# Minibinder notebook: adenosylhomocysteine nucleosidase

The target is adenosylhomocysteine nucleosidase from Eubacteriales.

Target sequence: MKKIGVICAMKVEMLTLAEALDAKKFKKDILTTKLDNDIEVYICLCGIGKVNAAAAAQRLIDLTGVEIIINSGIAGGLNRNLEIGDIVISKTAVYHDFNPLDLLDSYPPYNKIFKADEELIKLSEKACKSAGIVYIVGTVASGDRFVASDSDKKNIIDSFGADCVEMEGAAIAHVCLLNGVRFVAIRSVSDFADDTAEIHNDFEKTTADRAAMITEYICKSI

Starting binder sequence: MRDEKLAKLSPEKRARYQKGVAKVKDASKKVDKAMKKLVKERGLPKLEAWMAAYKMVNNGEIN

In silico complex, binder last:
């Protein structure tokens, strides 16, 4: 029996996947389903930001014993070649708001850059190629700040070389490292982390659904 | 509110954003239509139909 966790920050990121998998309530904020080939999936709604994500990731691991966590959702695109709806598959995750970042090399978890699982990356690439979705394999930067200005965007690119920015990925990866759980983040570009990030519109669901489709493929292909 | 926030963007940023949104929304409509046809006519499971429809639309095989 393989046990897979999926963590989403917002309901709009979770609901299409939960419906597609016919997932049912398991515990507060956690849905579950059983797939073919003895795969169990647990879908967790964590809320926004690092603390919410870390607490949810640890709780999910403890309650269920998941061996894999996929972080599925949307992100601000930082790499200039990304367009709305393109996918960033995490190669690495890094905090952009942990200062000085080097403390994470010297104290637990003794790693300031969190690596995603190579097999999960390859599955994610296969999913995107199968759907004809444009993607990159890159760096996800996370912090407790909604990045919505040219100056913040530039600072994060210059300091971390990040390809996209969101608020949960690195915290989830961090907890996965502490627990020996395999990790990947699947993030669809919903904005460009500049003035466009302030726009609220109906397309948020459309971009979140692209990440959910890739996540569903990964869950069924493991 | 969306229109008001769009008007505050520089013309270049607004055009890039609007192009991206229109592309994703248009593709989603075409994908949904093709996916439903594949399910109805071929009996494909929804995920398989969805993936095939996305590929067809993204490759320009459906207008």
């Amino acid at each position: 029996m393989k046990k897979i966790g999926v963590i989403c920050a917002m309901k709009v990121e979770m609901l299409t996947l939960a419906e597609a998998l016919d997932a049912k309530k398991f515990k507060k904020d956690i849905l579950t389903t059983k797939l073919d080939n003895d795969i169990e999936v647990y879908i967790c709604l964590c809320g926004i930001g690092k603390v919410n994500a870390a607490a949810a990731a640890q709780r999910l691991i403890d309650l269920t014993g998941v061996e894999i966590i996929i972080n599925s959702g949307i992100a601000g695109g930082l790499n200039r070649n990304l367009e709305i709806g393109d996918i960033v598959i995490s190669k690495t995750a890094v905090y952009h708001d942990f200062n000085p970042l080097d403390l994470l090399d010297s104290y637990p978890p003794y790693n300031k850059i969190f690596k995603a699982d190579e097999e999960l990356i390859k599955l994610s690439e296969k999913a995107c190629k199968s759907a004809g979705i444009v993607y990159i394999v890159g760096t996800v930067a996370s912090g407790d700040r909604f990045v919505a200005s040219d100056s913040d965007k530039k600072n994060i690119i210059d300091s971390f070389g990040a390809d996209c920015v969101e608020m949960e990925g690195a915290a989830i990866a961090h907890v996965c490292l502490l627990n020996g759980v395999r990790f990947v983040a699947i993030r669809s570009v919903s904005d460009f982390a500049d003035d466009t990030a302030e726009i609220h519109n109906d397309f948020e669901k459309t971009t979140a659904d692209r990440a959910a489709m890739i996540t569903e493929y990964i869950c069924k292909s493991i | 509110m969306r229109d008001e926030k769009l008007a505050k963007l520089s013309p270049e940023k607004r055009a890039r954003y609007q192009k991206g949104v229109a592309k994703v929304k248009d593709a989603s409509k075409k994908v949904d239509k093709a996916m439903k046809k594949l399910v109805k006519e071929r009996g494909l499971p929804k995920l398989e139909a969805w993936m095939a429809a996305y590929k067809m639309v993204n490759n320009g095989e459906i207008n």

Every structure and every binding outcome below is the output of a prediction model; none has been measured.

## Helices 2 and 3

The first mutant is Lys13→Leu + Tyr17→Phe + Val21→Leu + Tyr54→Trp, made on the starting design. In helix 2, Lys13 forms salt bridges with the target's Asp150 and Asp195, Tyr17 packs against Ile199 and Phe203, and Val21 packs against Phe203. In helix 3, Tyr54 sits against Ala131, Ile133, Arg210 and Met213. The four-replacement mutant is thought to leave this binder less able to bind the target, so the starting design remains the working design. The model does not place the mutant reliably, so its new contacts cannot be read. Losing the positive charge of Lys13 opposite two acids may contribute, but the replacements were made together and none can be singled out.

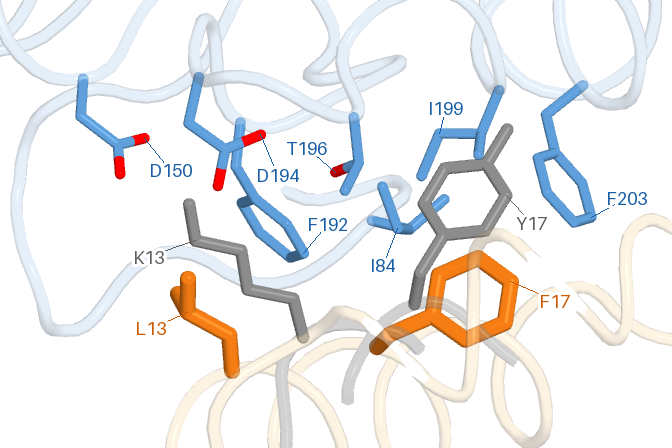
Close-up of Lys13→Leu and Tyr17→Phe, old side chains gray, new ones orange, and target residues including Asp150, Asp194, Ile199 and Phe203 blue. Only one of the repeated predictions is pictured each time, with dashes for its possible hydrogen bonds; the text goes by what most predictions agree on, which may be fewer bonds.

The next mutant is Lys55→Ala, in helix 3. Lys55 packs on the target's Ala131 and shares a backbone-to-backbone hydrogen bond with it. In the Lys55→Ala mutant, the bond with the target is predicted to be much stronger than in the working design, and the replacement is carried forward. Ala55 makes only light contact with Ser130 and Ala131, while elsewhere Lys13 gains a salt bridge with Asp194 and Trp50 packs on Thr16. An uncharged side chain may suit the nonpolar Ala131 better than lysine, though the thinner local contact does not itself explain so large a gain.

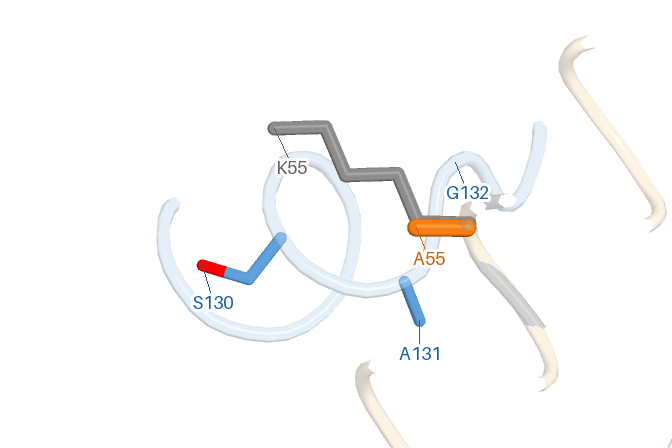
Close-up of Lys55→Ala with the target's Ser130, Ala131 and Gly132.

## Helix 1 and the start of helix 2

Leu6→Ile changes a helix 1 residue that packs on the target's Ile199. The predicted outcome of Leu6→Ile for engagement of the target is a large loss, and the working design keeps Leu6. Ile6 still packs on Ile199, and Ala55 now packs on Ala131, but Lys13 loses its salt bridge with Asp194. Leucine and isoleucine match in size and polarity, so the contacts give no firm explanation; the lost salt bridge may be part of it.

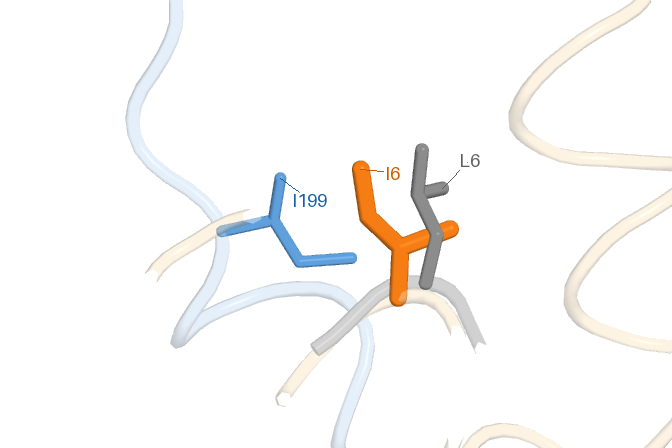
Close-up of Leu6→Ile with the target's Ile199.

Arg16→Leu changes a busy position in helix 2. The Arg16 side chain hydrogen-bonds to the backbone of the target's Arg80 and Leu82, forms a salt bridge with Glu83 and packs on Phe192. The Arg16→Leu mutant is thought to leave this binder far less able to bind the target, and Arg16 stays. No reliable placement emerges for the mutant. The likely reason is that leucine has neither the charge nor the hydrogen-bonding groups to replace arginine here.

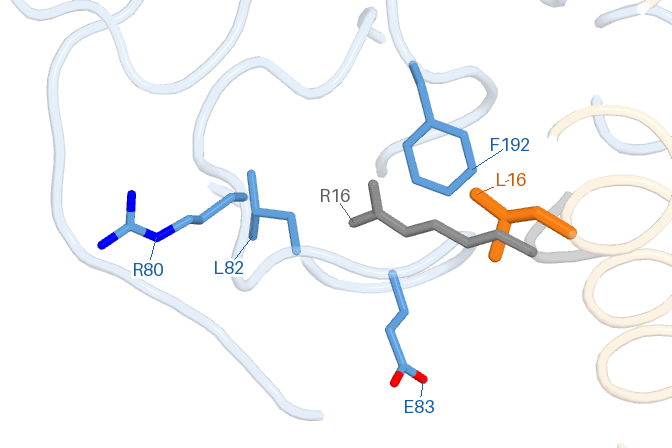
Close-up of Arg16→Leu with the target's Arg80, Leu82, Glu83 and Phe192.

## Helix 3 at Met213 and Tyr217

Trp50→Arg replaces a helix 3 aromatic that packs on the target's Thr16 and Met213. In the Trp50→Arg mutant, the bond with the target is predicted to be much stronger than in the working design, and Arg50 is carried forward. Arg50 still packs on Met213. Nearby, Leu47 gains packing on Tyr217 and Ala55 on Ala131, while the Lys5 side chain loses its hydrogen bond to the backbone of Glu198. Arginine's positive charge may suit a region that includes the acidic Glu216, although no salt bridge is predicted.

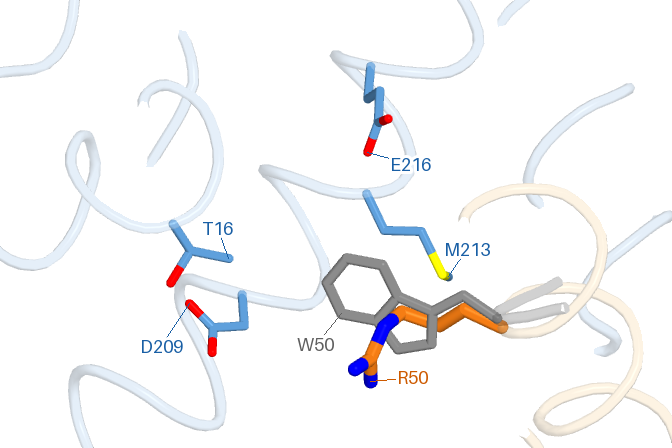
Close-up of Trp50→Arg with the target's Thr16, Asp209, Met213 and Glu216.

Met51→Leu sits one residue along, where Met51 packs on the target's Ala127, Met213 and Tyr217. The predicted outcome of Met51→Leu for engagement of the target is no real change, and the working design retains Met51. Leu51 keeps Met213 and Tyr217 but not Ala127, and Lys5 loses a salt bridge with Glu198. The likely reason for the small effect is that one nonpolar side chain replaces another of similar size.

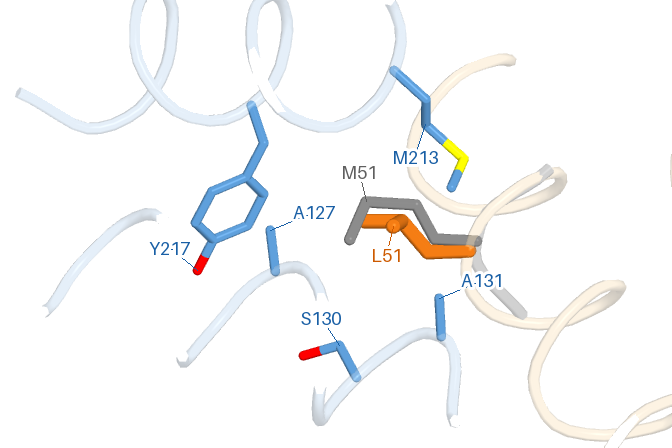
Close-up of Met51→Leu with the target's Ala127, Ser130, Ala131, Met213 and Tyr217.

## Helix 2 at the target's acidic residues

Arg16→Ser returns to the arginine that bonds to the backbone of Arg80 and Leu82, pairs with Glu83 and packs on Phe192. The Arg16→Ser mutant is thought to leave this binder far less able to bind the target, so Arg16 is kept. Ser16 makes no lasting contact. Lys23 picks up a salt bridge with Glu83 and Tyr17 a hydrogen bond to Asp202, but Lys13 loses Asp194 and Tyr17 loses its packing on Ile84. Serine is probably too short, and lacks the charge, to do arginine's work.

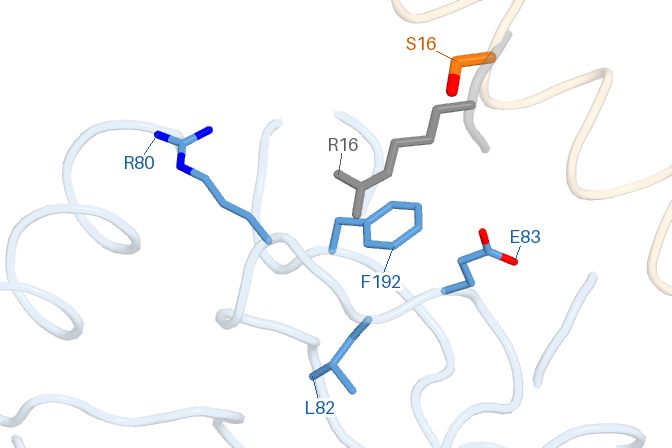
Close-up of Arg16→Ser with the target's Arg80, Leu82, Glu83 and Phe192.

Lys13→Gln tests the lysine that now forms salt bridges with the target's Asp150, Asp194 and Asp195. In the Lys13→Gln mutant, the bond with the target is predicted to be much weaker than in the working design, and Lys13 stays. Gln13 packs on Thr196 instead. Tyr17 gains contacts with His200 and Asp202, but Arg16 loses its hydrogen bond to the backbone of Arg80, and Leu9 its packing on Asp195. The likely reason is charge: neutral glutamine cannot form salt bridges with the three aspartates.

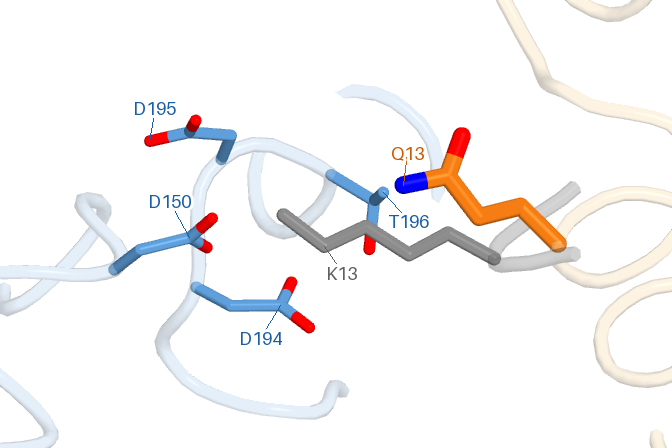
Close-up of Lys13→Gln with the target's Asp150, Asp194, Asp195 and Thr196.

## Helix 3 and the N-terminal loop

Asn58→Asp lies towards the end of helix 3, where the Asn58 side chain hydrogen-bonds to the backbone of the target's Ala131 and Gly132 and packs on Gly132. The predicted outcome of Asn58→Asp for engagement of the target is a loss, and Asn58 is retained. Asp58 still packs on Gly132, but both hydrogen bonds are gone, and Tyr54 no longer packs on Arg210. Aspartate is close to asparagine in size, so its negative charge in place of a neutral amide is the likely problem.

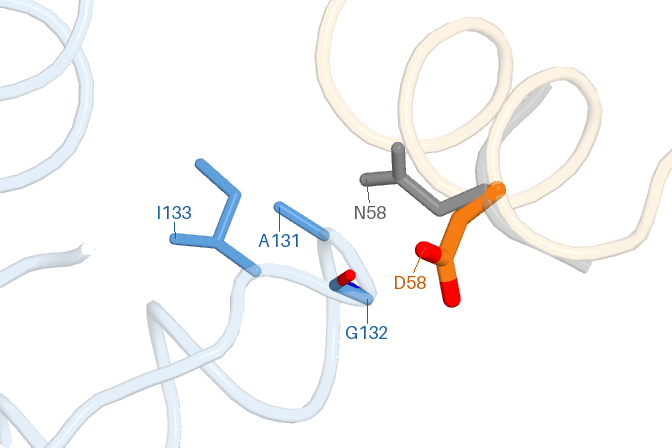
Close-up of Asn58→Asp with the target's Ala131, Gly132 and Ile133.

The next mutant is Arg2→Asp + Leu6→Tyr + Leu9→Phe + Met51→Phe. Arg2, in the N-terminal loop, has no lasting contact; Leu6 packs on Ile199; Leu9, in the loop between helices 1 and 2, packs on Asp195 and Thr196; Met51 packs on Ala127, Met213 and Tyr217. The combined mutant is thought to leave this binder far less able to bind the target, and none of the four is kept. Phe51 reaches more of the target, adding Ser130, Ala131 and Ile214, and Phe9 packs on Thr196 and Ile199. Tyr6, however, loses Ile199, Asp2 touches nothing lastingly, and Lys5 and Lys13 lose salt bridges with Glu198 and Asp194. The cause cannot be assigned to one replacement.

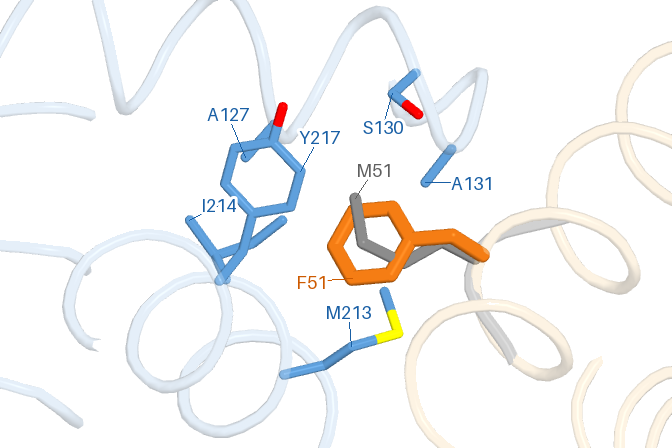
Close-up of Met51→Phe with target residues including Ala127, Ala131, Met213, Ile214 and Tyr217.

Arg2→Asp + Lys25→Leu + Met51→Leu + Ala55→Leu follows. In the working design Arg2 has no lasting contact, Lys25 in helix 2 packs on Phe203, Met51 packs on Ala127, Met213 and Tyr217, and Ala55 packs on Ala131 and bonds to it backbone to backbone. In this mutant, the bond with the target is predicted to be stronger than in the working design, and all four replacements are carried forward. Asp2 forms a backbone-to-backbone hydrogen bond with His200, Leu25 packs on Phe203 and Thr206, Leu51 on Met213 and Tyr217, and Leu55 keeps both contacts with Ala131. Added nonpolar surface at 25 and 55 may help, but the shares cannot be separated. Met51→Leu alone made no real difference earlier.

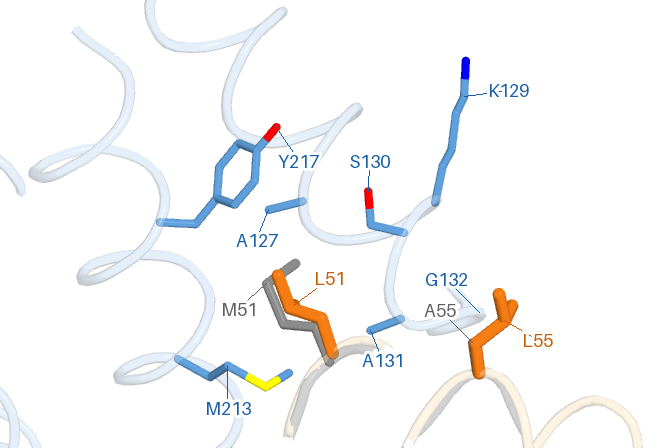
Close-up of Met51→Leu and Ala55→Leu with target residues including Ala127, Ala131, Met213 and Tyr217.

## Both ends of the interface

Asn58→Leu again removes the side chain that hydrogen-bonds to the backbone of the target's Ala131 and Gly132. The predicted outcome of Asn58→Leu for engagement of the target is a large loss, so Asn58 stays. Leu58 packs on Ala131, Leu47 swaps Glu216 and Tyr217 for Asp22, and Leu55 loses its backbone bond with Ala131. The likely reason is that a nonpolar side chain cannot make asparagine's hydrogen bonds.

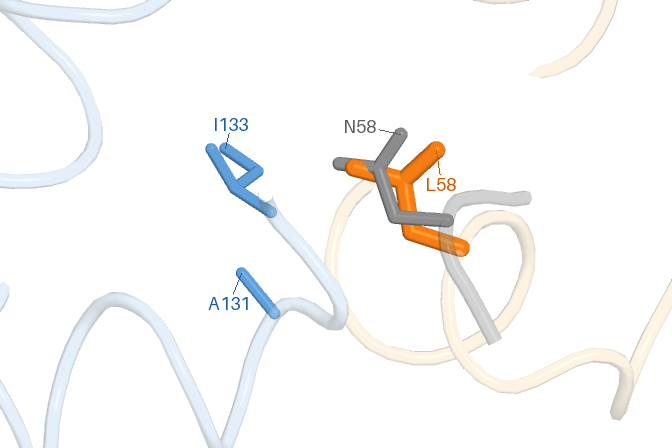
Close-up of Asn58→Leu, the old binder laid onto the new pose, with the target's Ala131 and Ile133.

The next mutant is Asp2→Val + Lys5→Leu + Lys13→Arg + Leu55→Phe. Asp2 bonds backbone to backbone with His200; the Lys5 side chain hydrogen-bonds to the backbone of Glu198 and packs on it; Lys13 pairs with Asp150, Asp194 and Asp195; Leu55 packs on Ala131 and bonds to its backbone. The combined mutant is thought to leave this binder less able to bind the target, and the working design is unchanged. Val2 packs on Asp202, Leu5 only grazes Thr196, Glu198 and Ile199, Arg13 keeps Asp150 and Asp194 but not Asp195, and Phe55 adds Ser130 while keeping Ala131. Arg16 also loses its bond to the backbone of Arg80. Leu5 cannot make the hydrogen bond of Lys5, which may matter, but no single replacement can be blamed.

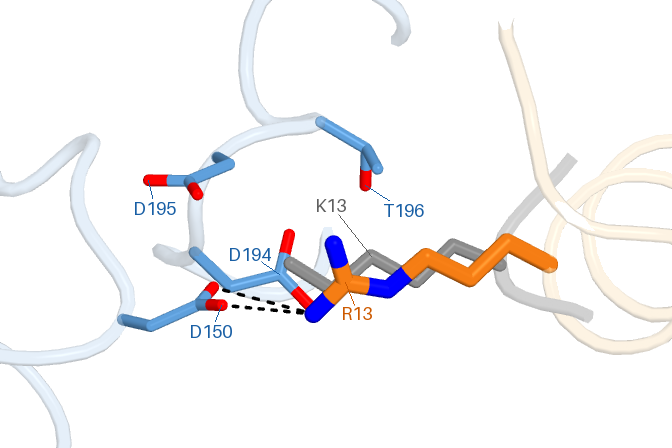
Close-up of Lys13→Arg with the target's Asp150, Asp194, Asp195 and Thr196.

Leu47→Ile changes a helix 3 residue that packs on the target's Glu216 and Tyr217. In the Leu47→Ile mutant, the bond with the target is predicted to be much weaker than in the working design, and Leu47 is kept. Ile47 loses that packing and instead makes a hydrogen bond to Lys220 through its own backbone. Arg50 loses Met213, Tyr54 loses Ile133, and Leu55 loses its backbone bond with Ala131. Size and polarity hardly change, so side-chain shape is the likelier cause.

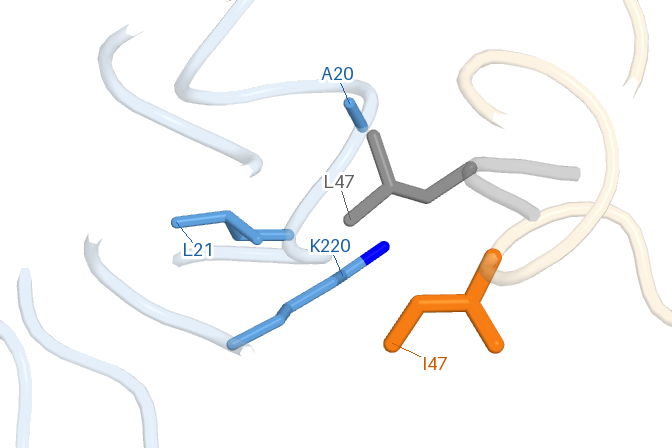
Close-up of Leu47→Ile, the old binder laid onto the new pose, with the target's Ala20, Leu21 and Lys220.

## Helix 2 at Phe192 and Phe203

The next mutant is Met1→Leu + Leu9→Ile + Tyr17→Arg + Arg50→Tyr. Met1 lightly touches Ile199, His200 and Asn201; Leu9 packs on Asp195, Thr196 and Ile199; Tyr17 packs on Ile84, Phe192, Thr196, Ile199 and Phe203 and hydrogen-bonds to Asn201; Arg50 packs on Met213. The predicted outcome of this combination for engagement of the target is a large loss, and none of it is kept. Leu1 packs on Glu198 and Ile199, and Ile9 keeps its neighbors. Arg17 bonds to the backbone of Thr196 and Ile199 but packs only on Thr196, and Tyr50 merely brushes Met213. Asp2 and Lys5 also lose their hydrogen bonds. Giving up the aromatic ring of Tyr17 is a plausible cause, though not an isolated one.

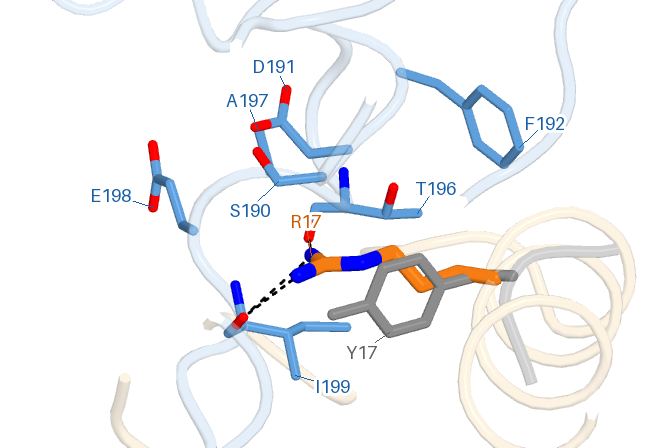
Close-up of Tyr17→Arg with target residues including Phe192, Thr196, Glu198 and Ile199.

Gly20→Tyr places a large side chain on helix 2 where Gly20 only skims the target's Ile84. The Gly20→Tyr mutant is thought to leave this binder far less able to bind the target, and Gly20 stays. Tyr20 hydrogen-bonds to Glu83 and packs on Glu83, Ile84, Phe192 and Phe203. Meanwhile Asp2 loses its bond with His200, Lys5 its bond to the backbone of Glu198, and Leu9 its packing on Asp195. The likely reason is bulk: the new ring gains local contacts at the expense of others.

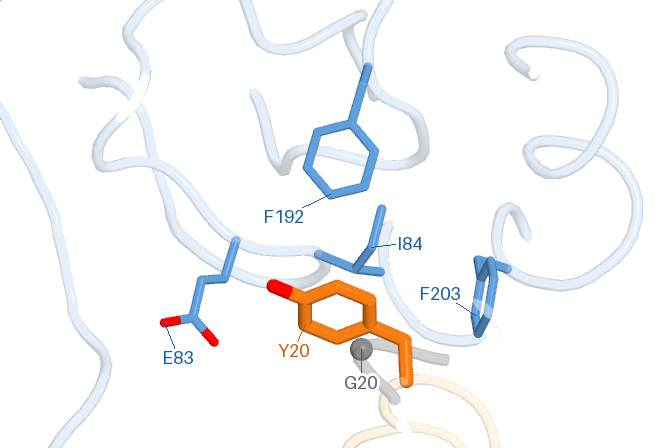
Close-up of Gly20→Tyr with the target's Glu83, Ile84, Phe192 and Phe203.

## The overall best design

The best design overall is the working design that carries Arg2→Asp, Lys25→Leu, Trp50→Arg, Met51→Leu and Lys55→Leu relative to the start. It is predicted to bind far better than the starting design.

Final binder sequence: MDDEKLAKLSPEKRARYQKGVAKVLDASKKVDKAMKKLVKERGLPKLEARLAAYLMVNNGEIN

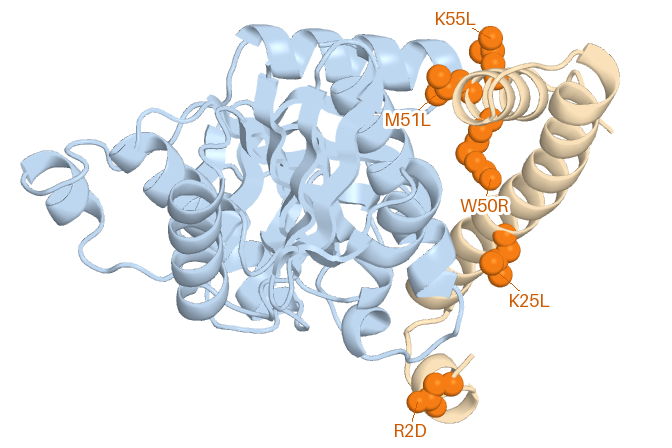
The whole final complex, target pale blue and binder pale orange, with the side chains that differ from the start as orange spheres.

## What this target wants from a binder

The predictions favor a positive charge at position 13, facing Asp150, Asp194 and Asp195. Glutamine alone is much worse there; arginine keeps the charge but was tried only within a losing combination, so lysine is the safer choice. Position 16 favors arginine, which joins Glu83, the backbone of Arg80 and Leu82, and Phe192; neither leucine nor serine substitutes for it.

At position 58 the predictions favor asparagine, whose side chain bonds to the backbone of Ala131 and Gly132. Both a negative charge and a nonpolar side chain cost binding. Leucine is favored at 6 and 47, where even isoleucine is much worse.

Position 55 favors an uncharged side chain against Ala131: alanine clearly beats lysine, and leucine belongs to a winning combination. Position 50 favors arginine over tryptophan beside Met213, and tyrosine appears there only in a losing combination. Position 51 accepts methionine or leucine about equally. Leucine at 25, against Phe203 and Thr206, and aspartate at 2 come from the same winning group, so their separate value is unproven.

Tyrosine at 17 looks well suited to the nonpolar and aromatic surface around Ile84, Phe192 and Phe203, though it was changed only in combinations. Glycine is favored at 20, where a bulky ring is best avoided. More broadly, added contact is no guarantee: phenylalanine at 51 and tyrosine at 20 both touch more of the target, yet both occur in mutants predicted to bind much worse.